Designing a minibinder against SKA2

A tyrosine, with its broad ring and polar tip, sits among leucines, isoleucines and charged side chains on a helical face of spindle and kinetochore-associated protein 2 (SKA2). That face is the target for a two-helix minibinder of 71 residues.

The target sequence: MEAEVDKLELMFQKAESDLDYIQYRLEYEIKTNHPDSASEKNPVTLLKELSVIKSRYQTLYARFKPVAVEQKESKSRICATVKKTMNMIQKLQKQTDLELSPLTKEEKTAAEQFKFHMPDL

The starting binder: GDDDDAEFLEELLEALEIAQRAFRRFQRRLEDIADQNPDLRPLAEPVKGRLEGIQAAFEAADVVLKALEDQ

Folding the sequences together gives this model.
């Protein structure tokens, strides 16, 4: 779920850039070509429709942002729980280390990489 | 609380549907205008991939929001 929300936010950012590009190209072509017929009404109509789409998109993105914030906060709570659990497991392993084998390098590295990727813990 | 969150998500899904309808209308009109105005056809082909990307963003948003509503 969290990865999908992050991907969606990137897709919204790209979509905004693409809408700006389409608007720029359409404005440039209308200005440069100066269409003089019934098709001139059509190119102006396209600019108006694009403006509506940009407005609806901006509204949608603004309303999506609170959803993204809530997902990041939920992730933070999960990461905090995982960090506490990993710390507890690590303490238990140190207590048994007086009688048992230590963690391998791979196991220690994986635990540290997890903590690094979730710094909010 | 939970009732407000469900109403918010339903409103967001409705806004998405409205935006998708406006976007599909724009795509249709762009093709019609490009067919009737050769000077604008070079515009239609380069933006096609970008339009498909925007459509994919709307479809992805629908999937994500429906998944959140089911939680």
């Amino acid at each position: 779920m969290e990865a999908e929300v992050d991907k969606l936010e990137l897709m919204f950012q790209k979509a905004e850039s693409d809408l700006d590009y389409i608007q720029y190209r359409l404005e440039y072509e209308i200005k440069t070509n100066h269409p003089d017929s019934a098709s001139e009404k059509n190119p102006v109509t396209l600019l108006k429709e694009l403006s509506v789409i940009k407005s609806r998109y901006q509204t949608l993105y603004a309303r999506f942002k609170p959803v993204a914030v809530e997902q990041k906060e939920s992730k933070s709570r999960i990461c905090a729980t995982v960090k506490k659990t990993m710390n507890m497991i690590q303490k238990l392993q140190k207590q048994t280390d007086l009688e048992l084998s230590p963690l391998t390098k791979e196991e220690k590295t994986a635990a540290e990489q997890f903590k690094f990727h979730m710094p909010d813990l | 609380g939970d009732d407000d969150d469900a109403e918010f998500l339903e409103e967001l899904l409705e806004a998405l549907e409205i935006a998708q309808r406006a976007f599909r209308r724009f795509q249709r009109r762009l093709e019609d205008i490009a067919d009737q105005n050769p000077d604008l056809r070079p515009l239609a082909e380069p933006v096609k991939g970008r339009l498909e990307g925007i459509q994919a963003a709307f479809e992805a948003a629908d999937v994500v929001l429906k998944a959140l509503e089911d939680q």

Every structure and outcome here comes from a prediction model, and none was measured. Mutations are always in the binder, and each mutant is built on and compared with the current lead, initially the starting design.

Binder Phe26 nestles among the target's Ile22, Leu46, Leu50 and Ile53. Is F26A likely to gain or lose affinity? It is predicted to lose, and the model cannot place it with confidence. A methyl group probably leaves too much of this hydrophobic patch uncovered.

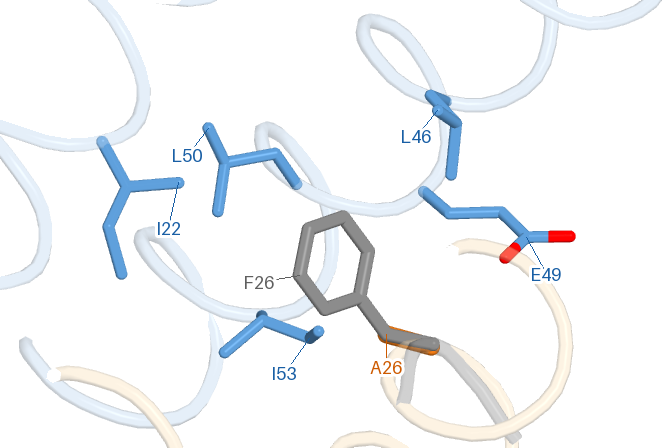
F26A overlaid on the earlier pose near target Ile22, Leu46, Leu50 and Ile53, with the old side chain gray, the new one orange and target residues blue. Throughout, dashed lines are the polar contacts of just the one model drawn; the description keeps to bonds found in a majority of the models.

Binder Leu43 lies against the target's Arg25, Leu26 and Glu29. Will the target be held less tightly after L43H? Yes, the prediction says, and the pose becomes uncertain. A polar ring may fit poorly against that leucine and the hydrocarbon stems of its charged neighbors.

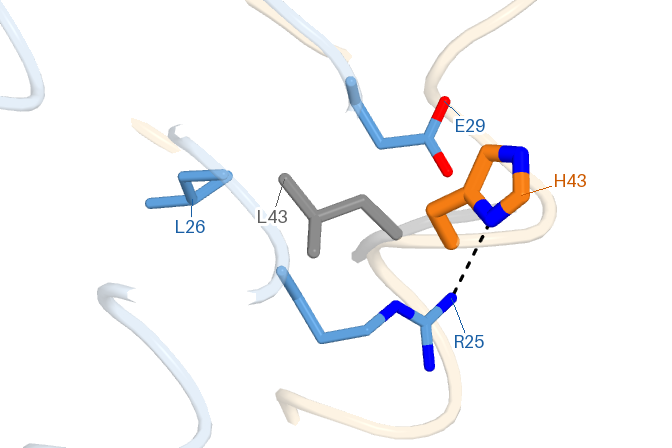
L43H beside target Arg25, Leu26 and Glu29.

Binder Ala22 grazes the target's Ile53, while binder Arg50 rests on the target's Tyr21 and forms a salt bridge with its Asp18. Would A22S+R50A be preferred over the current lead? No, neither is predicted to bind better. The bridge may be dispensable, though the mutant's pose is too doubtful to be sure.

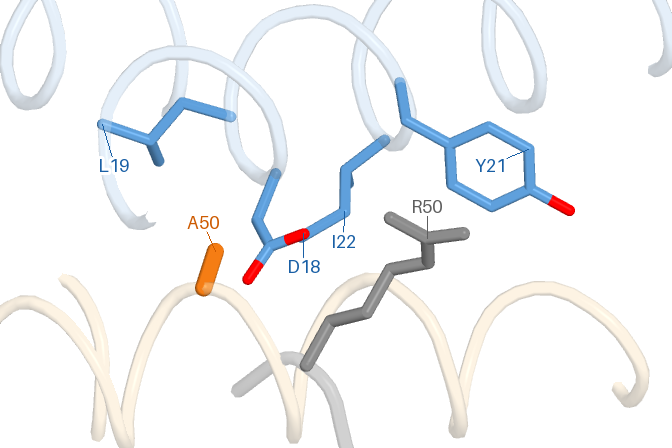
R50A overlaid on the earlier pose near target Asp18, Tyr21 and Ile22.

Binder Ile18 leans on the target's Arg56. Is I18W expected to gain or lose affinity? Likely neither. The tryptophan keeps that contact and adds a backbone hydrogen bond to the arginine, for no apparent benefit.

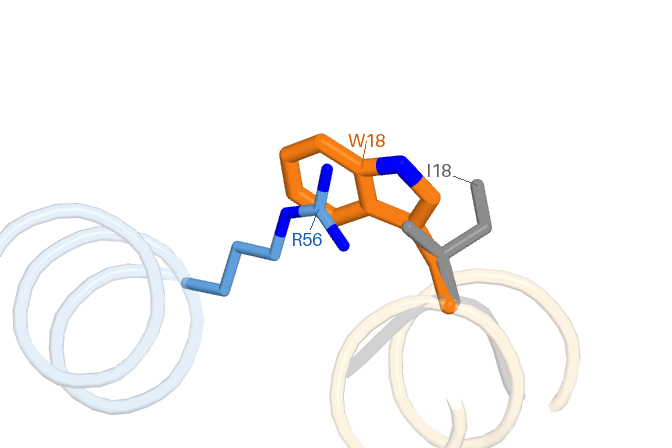
I18W beside target Arg56.

Binder Gln36 has no lasting contact with the target. Does Q36A loosen the grip? No, predicted binding holds. The alanine meets the target's Lys41, and binder Asn37 hydrogen-bonds to that lysine's backbone, but these peripheral contacts seem to add little.

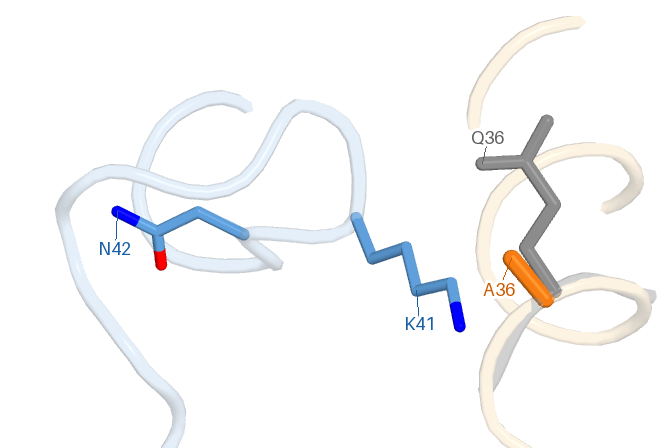
Q36A near target Lys41 and Asn42.

Binder Phe23 covers the target's Ile53, and binder Arg50 still engages the target's Asp18 and Tyr21. Would F23Y+R50Y be the better choice? No, the model favors the current lead and finds no reliable pose for the mutant. A hydroxyl in a greasy spot or a stiff ring replacing the arginine could be responsible.

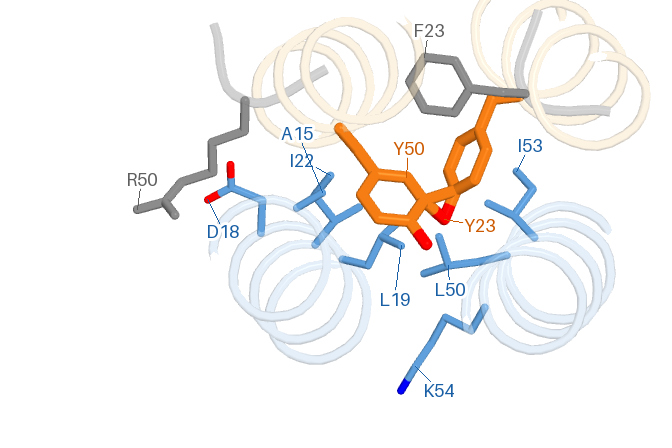
F23Y+R50Y overlaid on the earlier pose near target Asp18, Ile22, Leu50 and Ile53.

Binder Ile18 touches the target's Arg56, and binder Pro46 just brushes the target's Arg25. Which way does I18Q+P46Y move the computed affinity? It probably stays put. The glutamine hydrogen-bonds to Arg56 and the new tyrosine meets the target's Tyr21. However, binder Arg50 shifts from Tyr21 to the target's Ile22, and binder Asp39 and Leu51 lose contacts, so the changes may cancel.

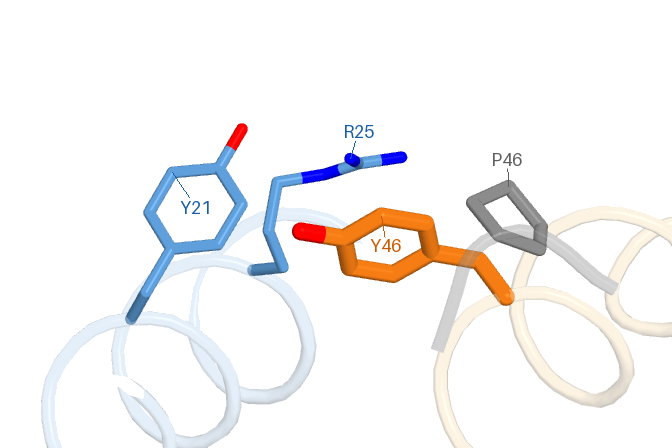
P46Y beside target Tyr21 and Arg25.

Binder Asp39 sits against Asn33 in a target loop. Is the target bound less tightly after D39N? No, equally tightly in the model. Asparagine keeps the contact, suggesting that the charge is unnecessary.

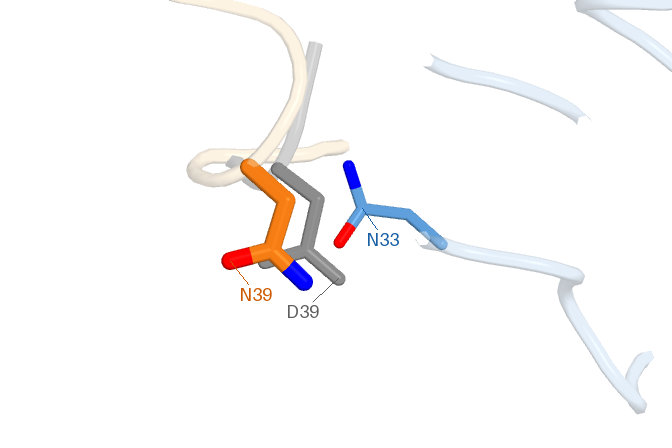
D39N beside target Asn33.

Would D39S, which shortens that same aspartate beside the target's Asn33, be preferred? No, the two are expected to bind alike. Serine only skims the target's Glu29 and Asn33, so the contact itself seems to matter little.

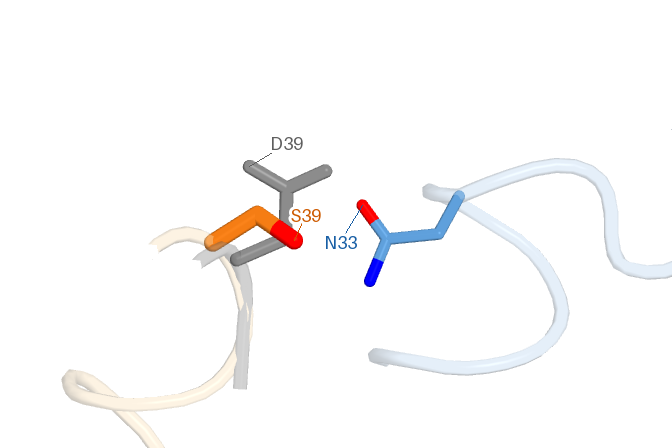
D39S near target Asn33.

R50E reverses the charge of the binder arginine that meets the target's Asp18 and Tyr21. Is affinity likely to rise or fall? It is predicted to fall, with no dependable pose. Since the mutant with alanine here held level, repulsion from Asp18 is a likelier cause than the missing bridge alone.

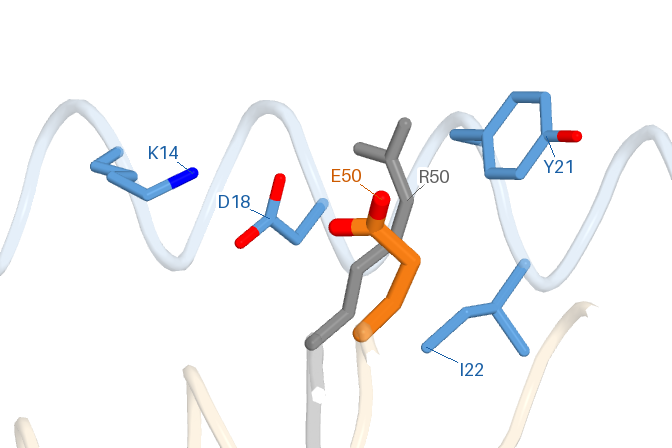
R50E near target Lys14, Asp18, Tyr21 and Ile22.

Will F26R, replacing the binder ring amid the target's Ile22, Leu46, Leu50 and Ile53, weaken binding? Yes, according to the model, which cannot settle on a pose. Arginine has size, but burying its charge among hydrocarbons is probably costly.

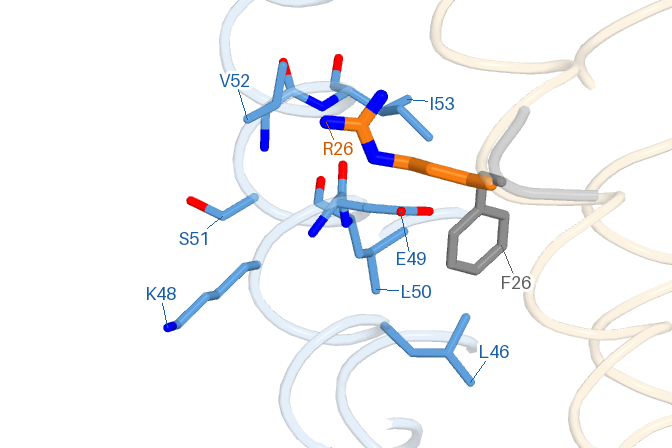
F26R overlaid on the earlier pose near target Leu46, Glu49, Leu50 and Ile53.

Binder Asp5 lies close to the target's Glu70, another negative charge. Would D5R be preferred? Yes, it is predicted to bind better and becomes the current lead. The arginine finds no steady partner here, and binder Ala61 slips off the target's Phe12, so the gain plausibly comes from relieving repulsion.

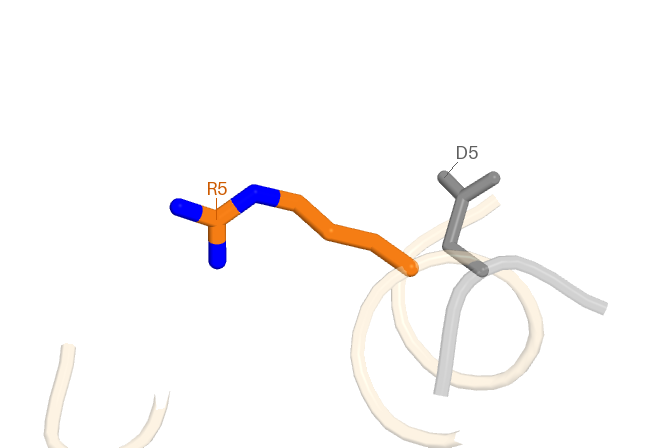
D5R, with no target residue close enough to be drawn.

In this lead, binder Leu12 rests on the target's Leu60 and Arg63. Is L12N predicted to gain or lose affinity? It likely loses. Asparagine keeps only Arg63, and neighboring contacts reshuffle: binder Phe58 reaches the target's Leu60, for example, while binder Phe8 leaves Arg63. A polar amide is presumably poor cover for a leucine.

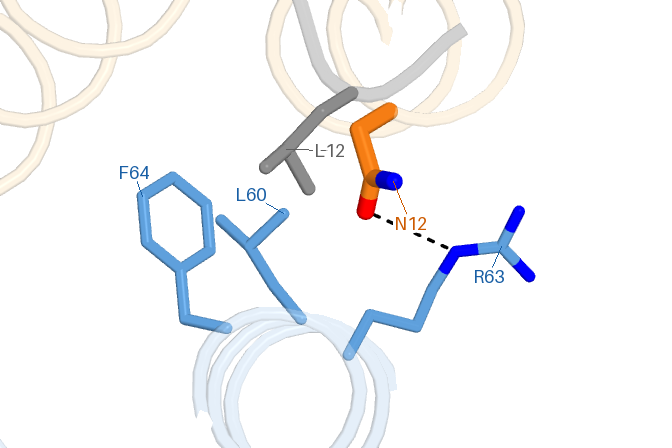
L12N near target Leu60, Arg63 and Phe64.

Binder Glu11 forms a salt bridge with the target's Arg63, and binder Leu16 touches the target's Leu60. Is binding weaker after E11W+L16I? Yes, far weaker by prediction, and no trustworthy pose emerges. Tryptophan cannot make the bridge, and isoleucine branches awkwardly near the helix backbone, but their effects cannot be separated.

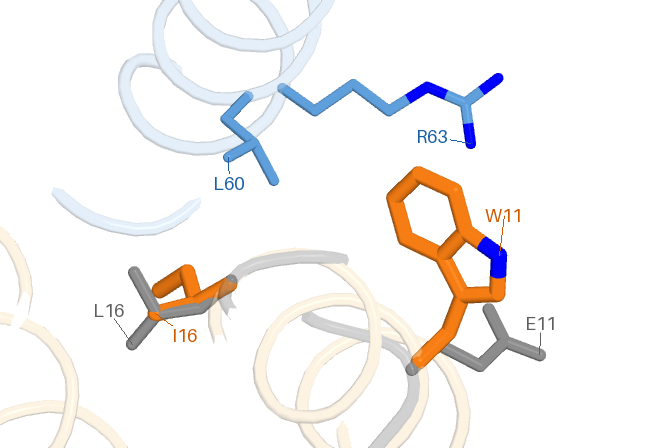
E11W+L16I near target Leu60 and Arg63.

Binder Phe26 still occupies the patch formed by the target's Ile22, Leu46, Leu50 and Ile53. Would F26W be favored? Yes, it binds better in the model and becomes the current lead, joining D5R. Tryptophan keeps those partners, reaches the target's Glu49 and hydrogen-bonds to the backbone of Leu46. Binder Leu12, Ile18 and Val47 lose some contact, while Ala61 regains the target's Phe12. Taken with the alanine and arginine results, this suggests that the patch rewards a large, uncharged ring.

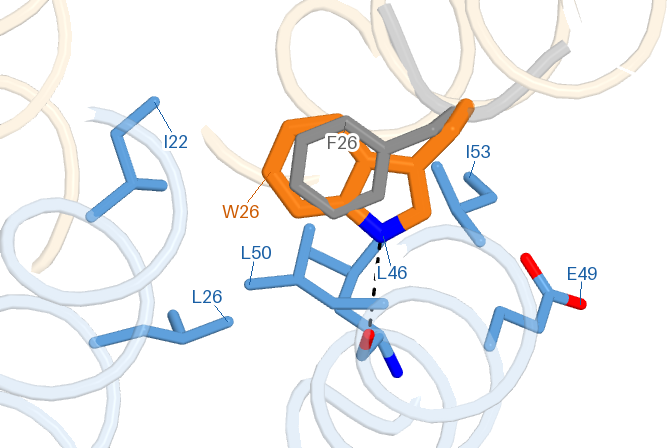
F26W among target Ile22, Leu46, Glu49, Leu50 and Ile53.

Asn37, in the binder's loop, makes glancing contact with the target's Pro43. Is N37Q predicted to raise or lower affinity? Neither, as the computed affinity stays about the same. Glutamine hydrogen-bonds to the backbone of the target's Lys41, but such a bond near a loop may merely replace one with water.

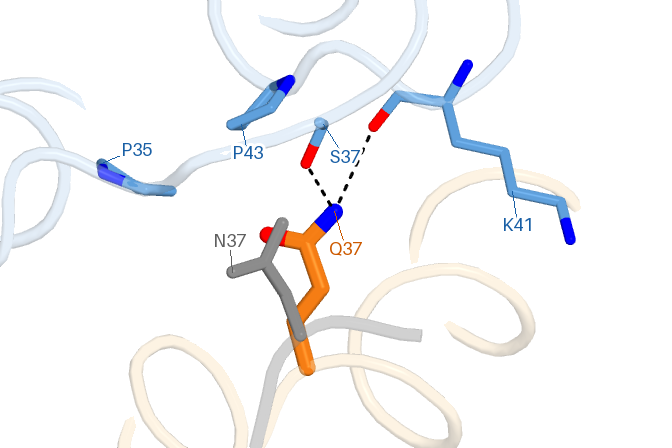
N37Q near target Lys41 and Pro43.

Binder Arg29 hydrogen-bonds to the target's Thr45 and forms a salt bridge with its Glu49. Will R29V leave the target less tightly bound? Yes, the predicted loss is large, and the pose is unresolved. Short, nonpolar valine can make neither interaction and is also less suited to a helix, which may explain the drop.

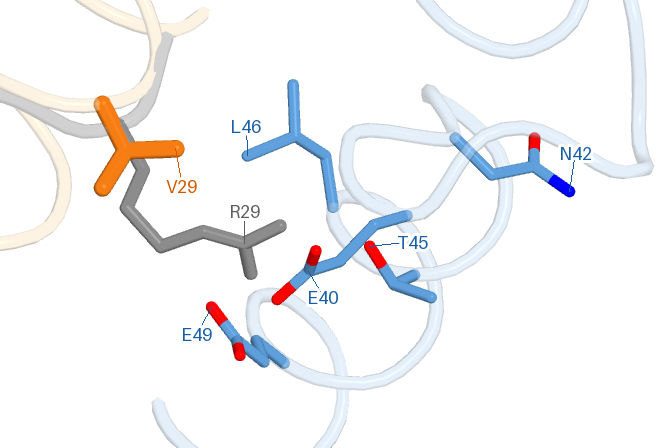
R29V overlaid on the earlier pose near target Thr45, Leu46 and Glu49.

Binder Leu16 meets the target's Leu60, and binder Ala57 meets the target's Met11. Would L16A+A57T be preferred? Yes, it is predicted to bind better, and both mutations pass into the current lead. Ala16 still touches Leu60, while Thr57 fits against the target's Met11, Phe12 and Ala15 and hydrogen-bonds to the Met11 backbone. Binder Leu12 gains the target's Leu60 and Phe64, and binder Leu68 its Val5, though binder Gln36 and Ala61 lose contacts. The helices may seat more snugly, but neither mutation can be credited alone.

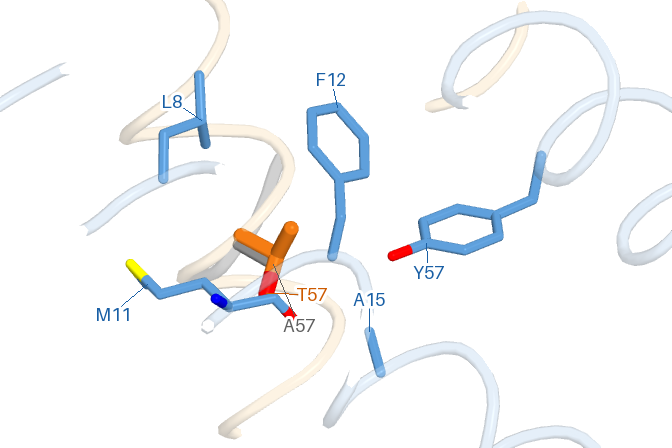
A57T among target Leu8, Met11, Phe12 and Ala15.

By now binder Ile18 only brushes the target's Arg56. Is I18D expected to gain or lose affinity? Likely neither, so the lead stands. Despite its opposite charge, aspartate stays at the fringe of Arg56 without forming a salt bridge, and binder Leu12 and Leu68 lose their contacts with the target's Phe64 and Val5.

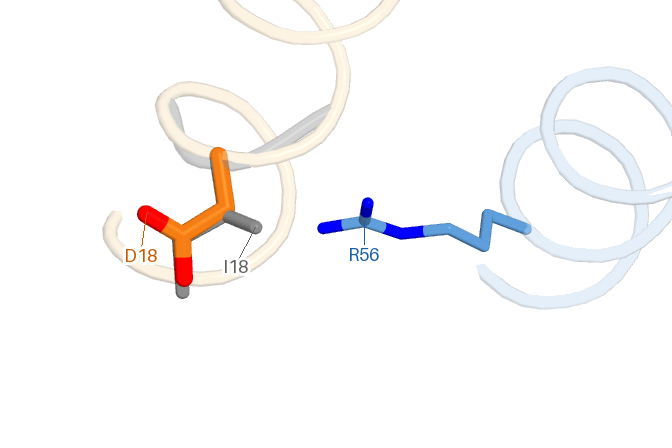
I18D near target Arg56.

The best design overall is D5R+L16A+F26W+A57T, predicted to bind far better than the start and with a confidently modelled interface. In this structure, binder Arg5 does form a salt bridge with the target's Glu70.

The final binder: GDDDRAEFLEELLEAAEIAQRAFRRWQRRLEDIADQNPDLRPLAEPVKGRLEGIQATFEAADVVLKALEDQ

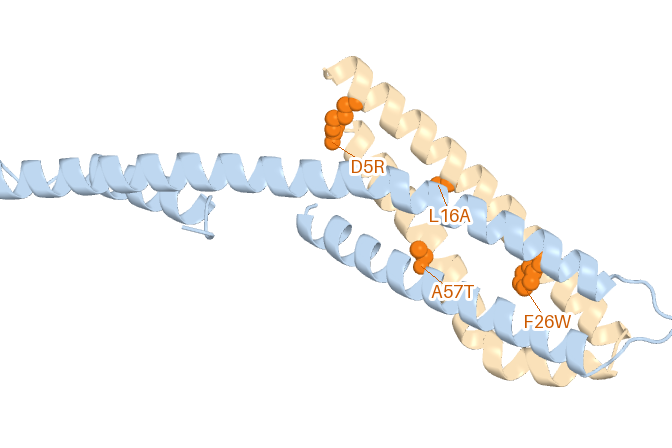
The final complex, with the target pale blue, the binder pale orange and the side chains that differ from the start as orange spheres.

So what does SKA2 want? The predictions favor a large aromatic, tryptophan among those tried, at binder position 26, over the target's Ile22, Leu46, Leu50 and Ile53. They favor leucine at binder position 12, facing the target's Leu60, and at 43, facing its Leu26. Alanine at binder position 16 and threonine at 57 are favored as a pair.

Around that hydrophobic core, the model prefers arginine at binder position 29 for the target's Glu49, and at 5 near its Glu70. Binder Glu11, opposite the target's Arg63, and binder Phe23, over its Ile53, look worth keeping, though each was changed only alongside another residue. Binder positions 18, 36, 37 and 39 appear forgiving, and new hydrogen bonds there brought no predicted gain.

The changes to avoid, by these predictions, are a small or charged side chain at binder position 26, polar replacements at 12 and 43, a short nonpolar residue at 29, and acids at 5 or 50, where they would face the target's Glu70 and Asp18.